Scientist: The starting design is a nanobody against an N-acetyltransferase from Eubacteriales, possibly just one domain of it.

The target sequence is: MEWNVEENRLYSQEENGELIAEATFERKENGDININHVYVNPKMRGQSLADKTMKAMVDYLREEGCKATATCTYADSWFDKNKELCKDILSKYKEM

The starting nanobody is: EVQLVESGGGLVQAGGSLRLSCVASGIPVNKYAMAWYRQPPGNERDWVATILRRTIRYADSVKGRFTVSRDNAKNTLYLQMNSLEPEDTATYYCWDNQYDIWGQGTLVTVSS

This is the structural model for those sequences.
Amino acid sequence: MEWNVEENRLYSQEENGELIAEATFERKENGDININHVYVNPKMRGQSLADKTMKAMVDYLREEGCKATATCTYADSWFDKNKELCKDILSKYKEM
Amino acid sequence: EVQLVESGGGLVQAGGSLRLSCVASGIPVNKYAMAWYRQPPGNERDWVATILRRTIRYADSVKGRFTVSRDNAKNTLYLQMNSLEPEDTATYYCWDNQYDIWGQGTLVTVSS
């Protein structure tokens, strides 16, 4: 799966341009990223695409050296479940 | 212990240039988000620029005039300020996102 990064989104597309999965986010002045939505193409359910999207976001955060918050409920829950693995890129609760 | 020490401030005439340095100790300048802020006299701190590993973002008021860079060998973050205006008069601070550490600041005064 190939991931593309724009100012406010990280996404993957089919060769025909159909959106596979996407995370949208806002960039804060301090460099933090707030993930506000995760989209998975309903035609492609059962492929762990939301989980793959979050892993791609974590890779991006580490490549940039920035941290995340989440107002998206899926992303927030995902970070809670993966807190120990994501300590380095969680803005608010890295010490817990 | 993480420390940030700014230097390079001074008095400069409008239209001039100045280069600020932020020497970091205890943290590499190229790993985490770092930022420049400034505090004009009698006002609150304003955001100037943020540098990530690949991405640099600037406040609209400084775009095209200010450039952030770093020298990894010297563990130093730079702010190159060109076309300075009296409104750029402020104490400039370097900031680290990982530990939320501020430097002591360096004063820039831009005269008419």

Numbering runs sequentially along each chain, with no antibody scheme. How does the design sit?

Colleague: All the structures here are modelled, so every effect on binding is a prediction, not a measurement. The binder's CDR2, through L52, R53, R54 and T55, lies against target residues R62 to C66, and binder A33 makes a backbone hydrogen bond with target G65. Binder W47 and T50 hold the backbone of target E29, while binder R57 reaches target E7 and R27. In CDR3, W95 packs on target N30, N97 hydrogen-bonds to target N30 and D32, and Q98 to target K67.

Scientist: Would the R54H variant be predicted to bind better or worse than the starting design?

Colleague: Worse. The binder's R54 lies against target E63 and E64, forming a salt bridge with E63 and a backbone hydrogen bond to E64. Histidine is shorter and mostly neutral, so losing the charge pair may matter in this setting. The variant has no reliable pose, so its contacts are unknown.

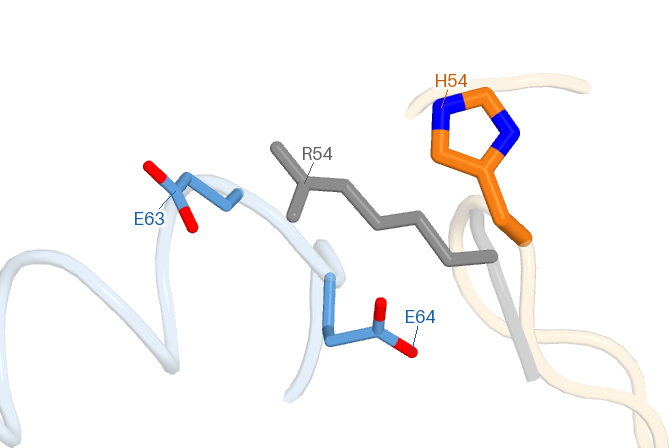
R54H laid onto the earlier design's pose, with the old side chain in gray, the new one in orange, and target E63 and E64 in blue. Only one of the repeated predictions is pictured each time, with dashes for its possible hydrogen bonds; the discussion ignores those that don't recur across predictions.

Scientist: Is predicted binding diminished in the R54N variant?

Colleague: Yes, diminished. Asparagine can hydrogen-bond, but it has neither arginine's reach nor its charge for pairing with target E63. That is only an inference, because the placement is again uncertain.

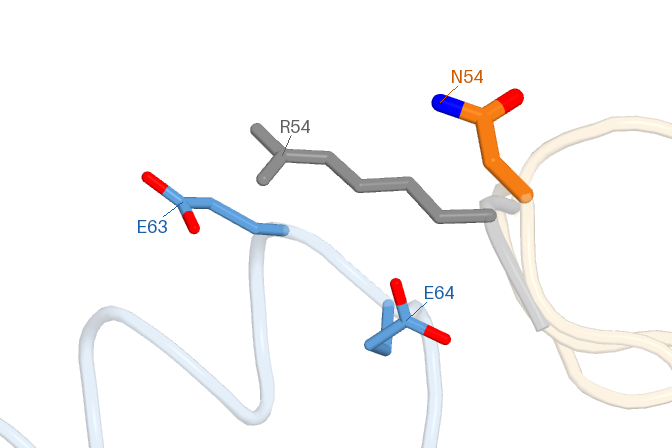
R54N laid onto the earlier design's pose, beside target E63 and E64.

Scientist: Say whether L52I together with Q98L is expected to hurt or help binding.

Colleague: It hurts badly in the prediction. Binder L52 packs against target E64 and C66, and isoleucine moves the branch closer to the backbone. Leucine at binder position 98 cannot make glutamine's side-chain hydrogen bond to target K67. No dependable pose emerges, and the blame cannot be divided between the substitutions.

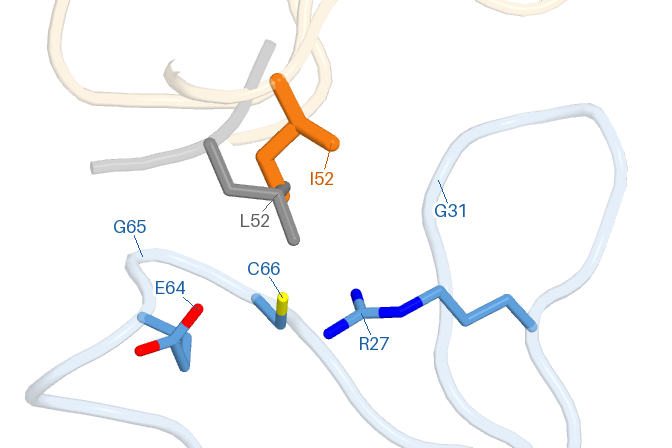
L52I with target R27, G31, E64, G65 and C66.

Scientist: Does R54K tend to improve or spoil the modelled binding?

Colleague: It tends to spoil it, so the starting design remains the incumbent. Lysine keeps the positive charge, which suggests that charge alone is not enough beside target E63 and E64. Arginine's flat, hydrogen-bonding tip may fit better, though the lysine variant's pose is too uncertain to tell.

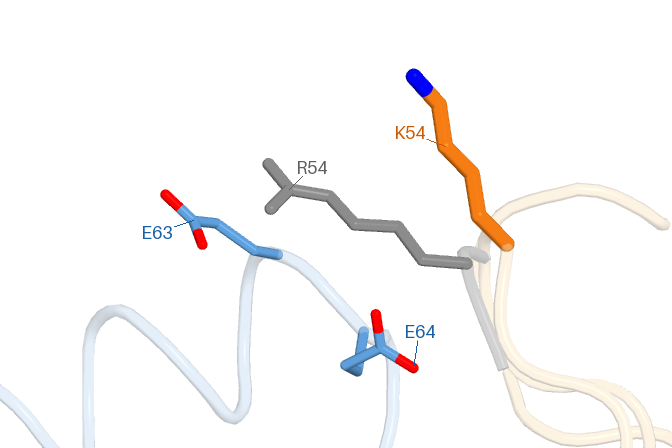
R54K laid onto the earlier design's pose, next to target E63 and E64.

Scientist: Tell me what R53F does to predicted affinity.

Colleague: It lowers it sharply. Binder R53 hydrogen-bonds to the backbone of target R62, rests on target E64 and pairs with it backbone to backbone. Phenylalanine offers a rigid, nonpolar ring to this polar helix end, a plausible mismatch, although the model cannot place the variant with confidence.

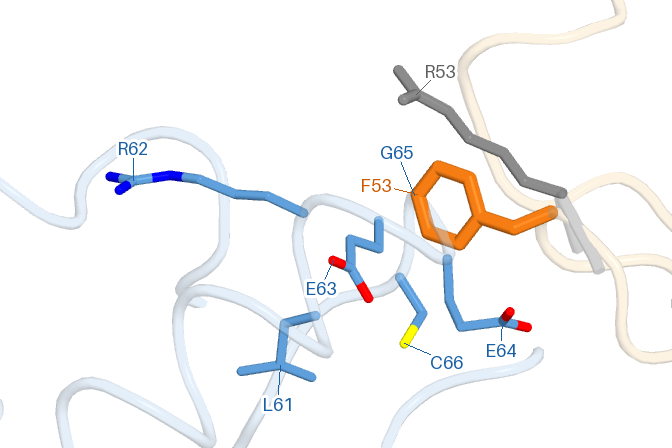
R53F laid onto the earlier design's pose, with target residues L61 to C66.

Scientist: Would a variant with L52S and Q98E be expected to bind better or worse than the incumbent?

Colleague: Better, and it becomes the incumbent. Binder S52 trades leucine's packing on target E64 and C66 for a hydrogen bond to E64. Binder E98 replaces glutamine's hydrogen bonds to target K67 with a salt bridge. Elsewhere, binder D100 gains a salt bridge with target K92, and binder R54 stops packing on target E64. Both new side chains complement charged neighbours, but neither can be credited alone.

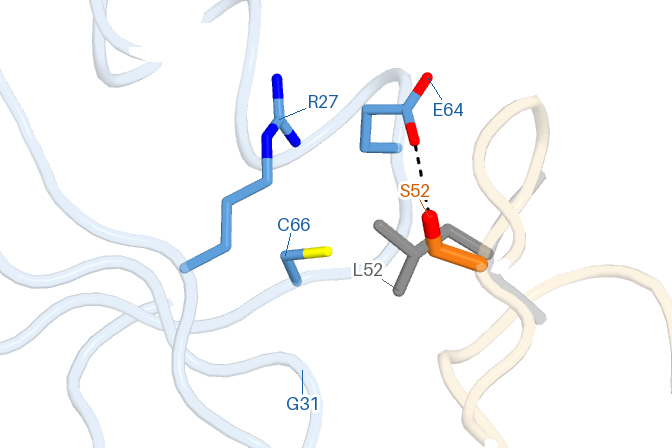
L52S with target R27, G31, E64 and C66.

Scientist: On this new background, is predicted binding diminished by R54H?

Colleague: No; it is enhanced, and H54 is carried forward. In the S52 and E98 design, binder R54 keeps only its backbone hydrogen bond to target E64. Histidine retains that, packs against target E63 and E64, and adds a side-chain hydrogen bond to E64. Binder S52 now packs on E64 too, and binder R53 forms a salt bridge with E63.

Scientist: Why would the same substitution go the other way earlier?

Colleague: Probably because arginine's side chain has useful contacts to lose in the starting design, whereas here it contributes little. A substitution's value depends on its surroundings.

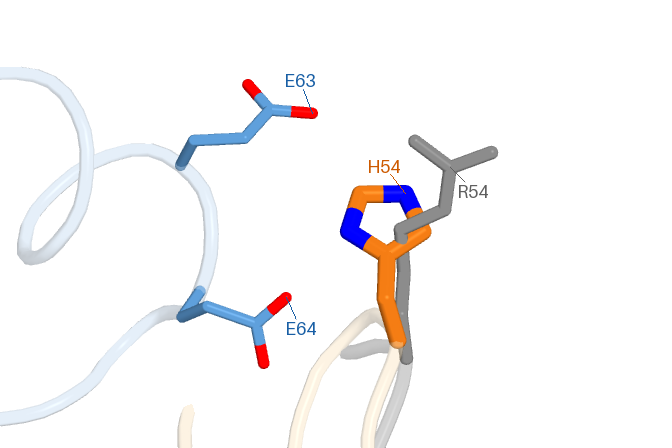
R54H beside target E63 and E64.

Scientist: Say whether A33N hurts or helps the computed binding.

Colleague: It hurts a great deal. Binder A33, in CDR1, pairs its backbone with that of target G65. Asparagine gives up that bond to pack on target G31 and hydrogen-bond to its backbone. Binder N97 and D100 pick up target Y93, but binder S52 loses its hydrogen bond to target E64, and binder R53 lets go of target E63. The larger side chain seems to push the interface out of register.

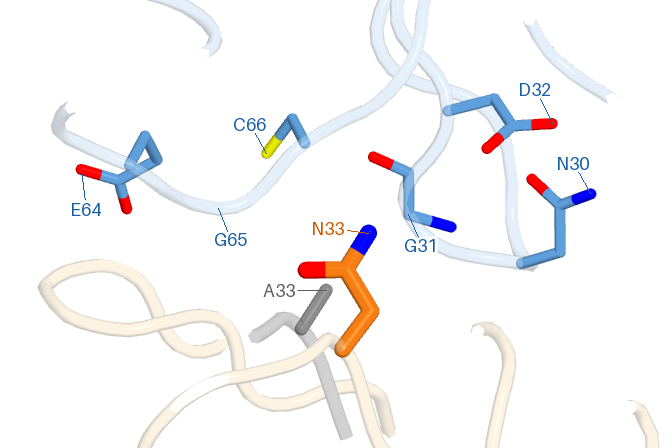
A33N among target N30, G31, D32, E64, G65 and C66.

Scientist: Is K31N expected to improve or spoil binding?

Colleague: It seems to do neither, so K31 stays. This binder lysine only grazes target E64 and G65, and asparagine only grazes G65. Binder Y32 gains contacts with target G65, K67 and D88, while the salt bridges from binder R53 to target E63 and binder D100 to target K92 disappear. Those shifts may cancel out.

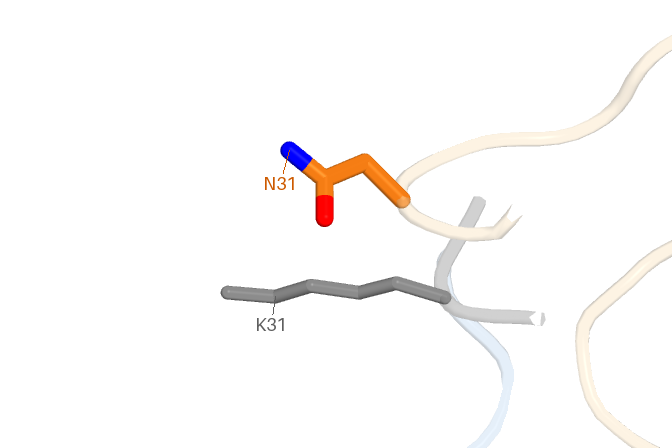
K31N, with no target residue close enough to be drawn.

Scientist: What does R57Y do to predicted affinity?

Colleague: It raises it, and Y57 joins the incumbent. Binder R57 packs on target R27 and hydrogen-bonds to the backbones of target R27 and K28. Tyrosine keeps the bond to K28 and packs on both residues. A neutral ring plausibly suits this basic strand better than another positive charge. Binder D100 also settles against target Y93. The gain comes despite the loss of binder S52's packing on target E64 and of the salt bridges to target E63 and K92.

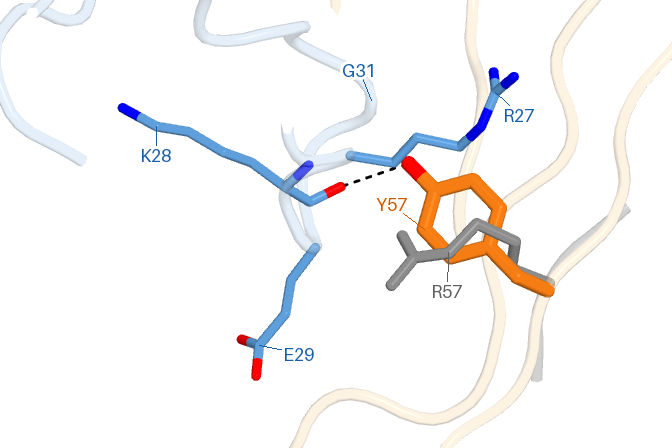
R57Y with target R27, K28, E29 and G31.

Scientist: Would the Y57S variant be predicted to bind better or worse than that incumbent?

Colleague: Far worse. Serine makes no lasting contact with the target, so the packing on R27 and K28 and the hydrogen bond to K28 all go. Binder D100 also loses its packing on target Y93. Removing the positive charge is apparently not sufficient; the side chain must be large enough to reach the strand.

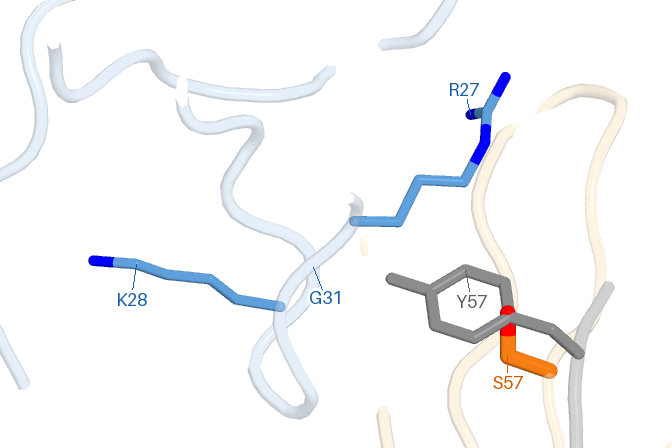
Y57S with target R27, K28 and G31.

Scientist: Is modelled binding diminished in a variant with T50E and Y99W?

Colleague: Yes, greatly. Binder T50 hydrogen-bonds to the backbone of target E29, and glutamate would put a longer, negative side chain by that acidic residue. Binder Y99 only brushes target K92, and tryptophan adds bulk there. T50E is the more obvious suspect, but the two come together and give no trustworthy pose.

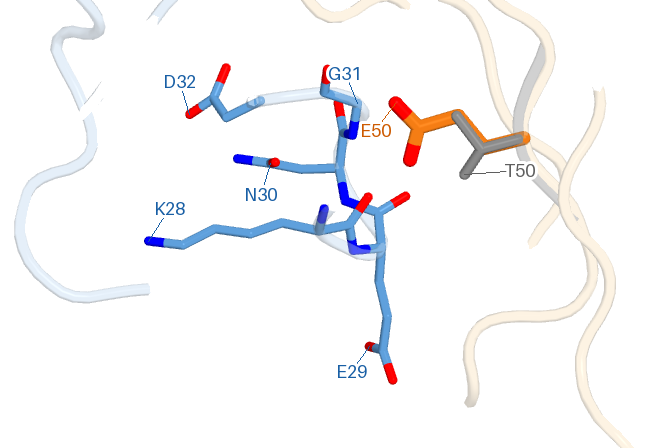
T50E laid onto the earlier design's pose, with target residues K28 to D32.

Scientist: Say whether R53H is predicted to hurt or help.

Colleague: It hurts. Like arginine, histidine at binder position 53 packs on target E64 and keeps the backbone pairing with it. It even adds packing on target E63 and a hydrogen bond to that residue's backbone, so the contacts do not explain the drop. A full positive charge near these glutamates may be what is missing.

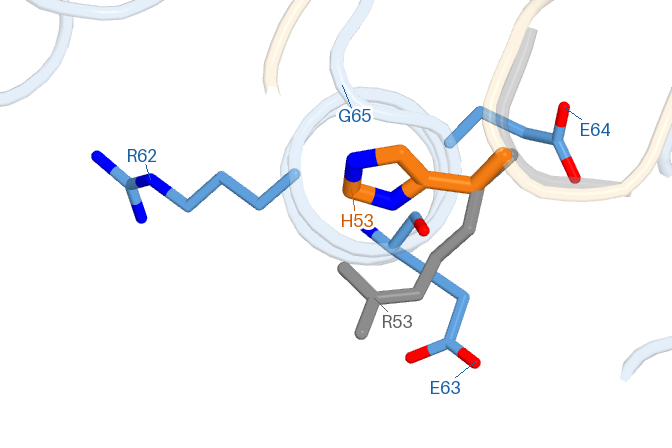
R53H with target R62, E63, E64 and G65.

Scientist: Does A35R tend to improve or spoil predicted binding?

Colleague: It spoils it severely. Binder A35 makes only glancing contact with target E29. Arginine might seem a natural partner for that glutamate, but there may be no room for it where the target's loop meets the nanobody. Crowding remains a guess, since the variant has no convincing pose.

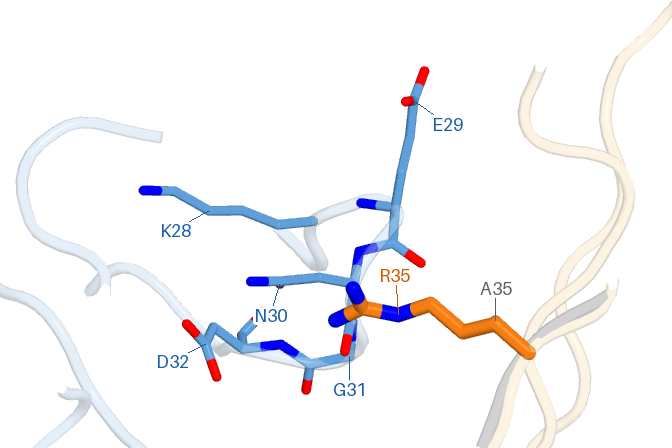
A35R laid onto the earlier design's pose, with target residues K28 to D32.

Scientist: Tell me what R53K with Y57W does to computed affinity.

Colleague: It leaves it about unchanged, and the incumbent keeps R53 and Y57. Binder K53 preserves arginine's contacts with target E64 and adds packing and a salt bridge with target E63. Binder W57 still packs on target R27 and bonds to the K28 backbone, but rests on target G31 instead of K28. Binder S52 regains packing on target E64, while binder D100 loses it on target Y93. Both substitutions conserve the chemistry, though opposite effects could be cancelling.

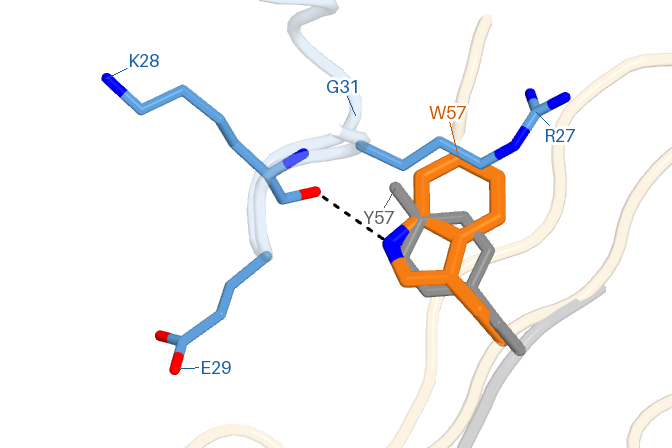
Y57W with target R27, K28, E29 and G31.

Scientist: Would the Y32R variant be expected to bind better or worse than the incumbent?

Colleague: Neither; about the same, so Y32 stays. The binder's tyrosine only skims target G65, and arginine only skims target E64 and G65. Binder R53 gains a salt bridge with target E63 and a backbone hydrogen bond to E64, while binder E98 loses its salt bridge with target K67. That looks like an even trade.

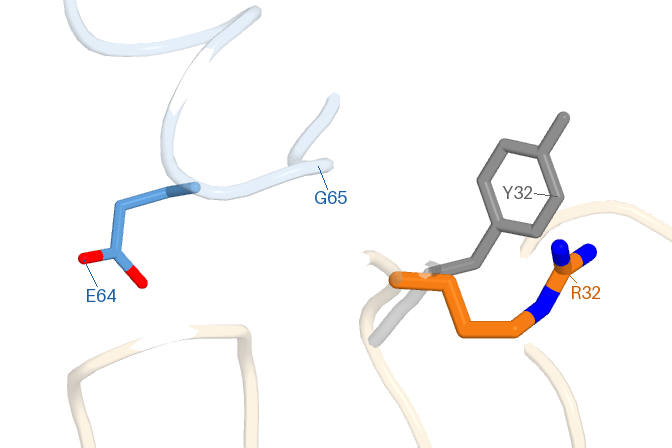
Y32R near target E64 and G65.

Scientist: Which design is best overall?

Colleague: The one carrying L52S, R54H, R57Y and Q98E. It is predicted to bind far better than the start, and its modelled interface is confident.

Its sequence is: EVQLVESGGGLVQAGGSLRLSCVASGIPVNKYAMAWYRQPPGNERDWVATISRHTIYYADSVKGRFTVSRDNAKNTLYLQMNSLEPEDTATYYCWDNEYDIWGQGTLVTVSS

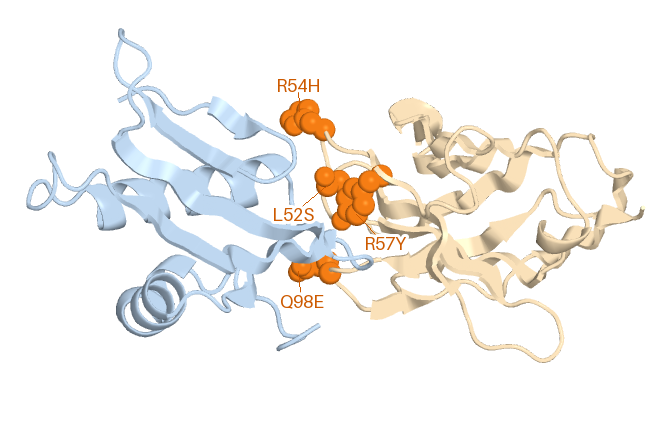
The whole final complex, with the target in pale blue, the binder in pale orange and the side chains that differ from the start as orange spheres.

Scientist: So what does this target want from a binder?

Colleague: The predictions favor polar side chains around target E64, where binder S52, H54 and T55 all hydrogen-bond, with histidine preferred only on the background carrying S52 and E98. Binder position 53 pairs its backbone with E64 and seems best served by a long, positive side chain. Position 57 favors a large aromatic against target R27 and K28. Small alanines suit binder positions 33 and 35, and binder W47 and T50 hold the backbone of target E29.

In CDR3, binder W95 packs on target N30 and Y93, N97 bonds to target N30 and D32, and D100 engages target Y93. Binder E98 pairs with target K67, though its benefit is only seen together with S52. Binder positions 31 and 32 tolerate the substitutions tried.

The predictions argue against enlarging 33 or 35, shrinking 57 to serine, putting phenylalanine or histidine at 53, and the pairs L52I with Q98L and T50E with Y99W. They also caution that extra contacts do not always mean a better design.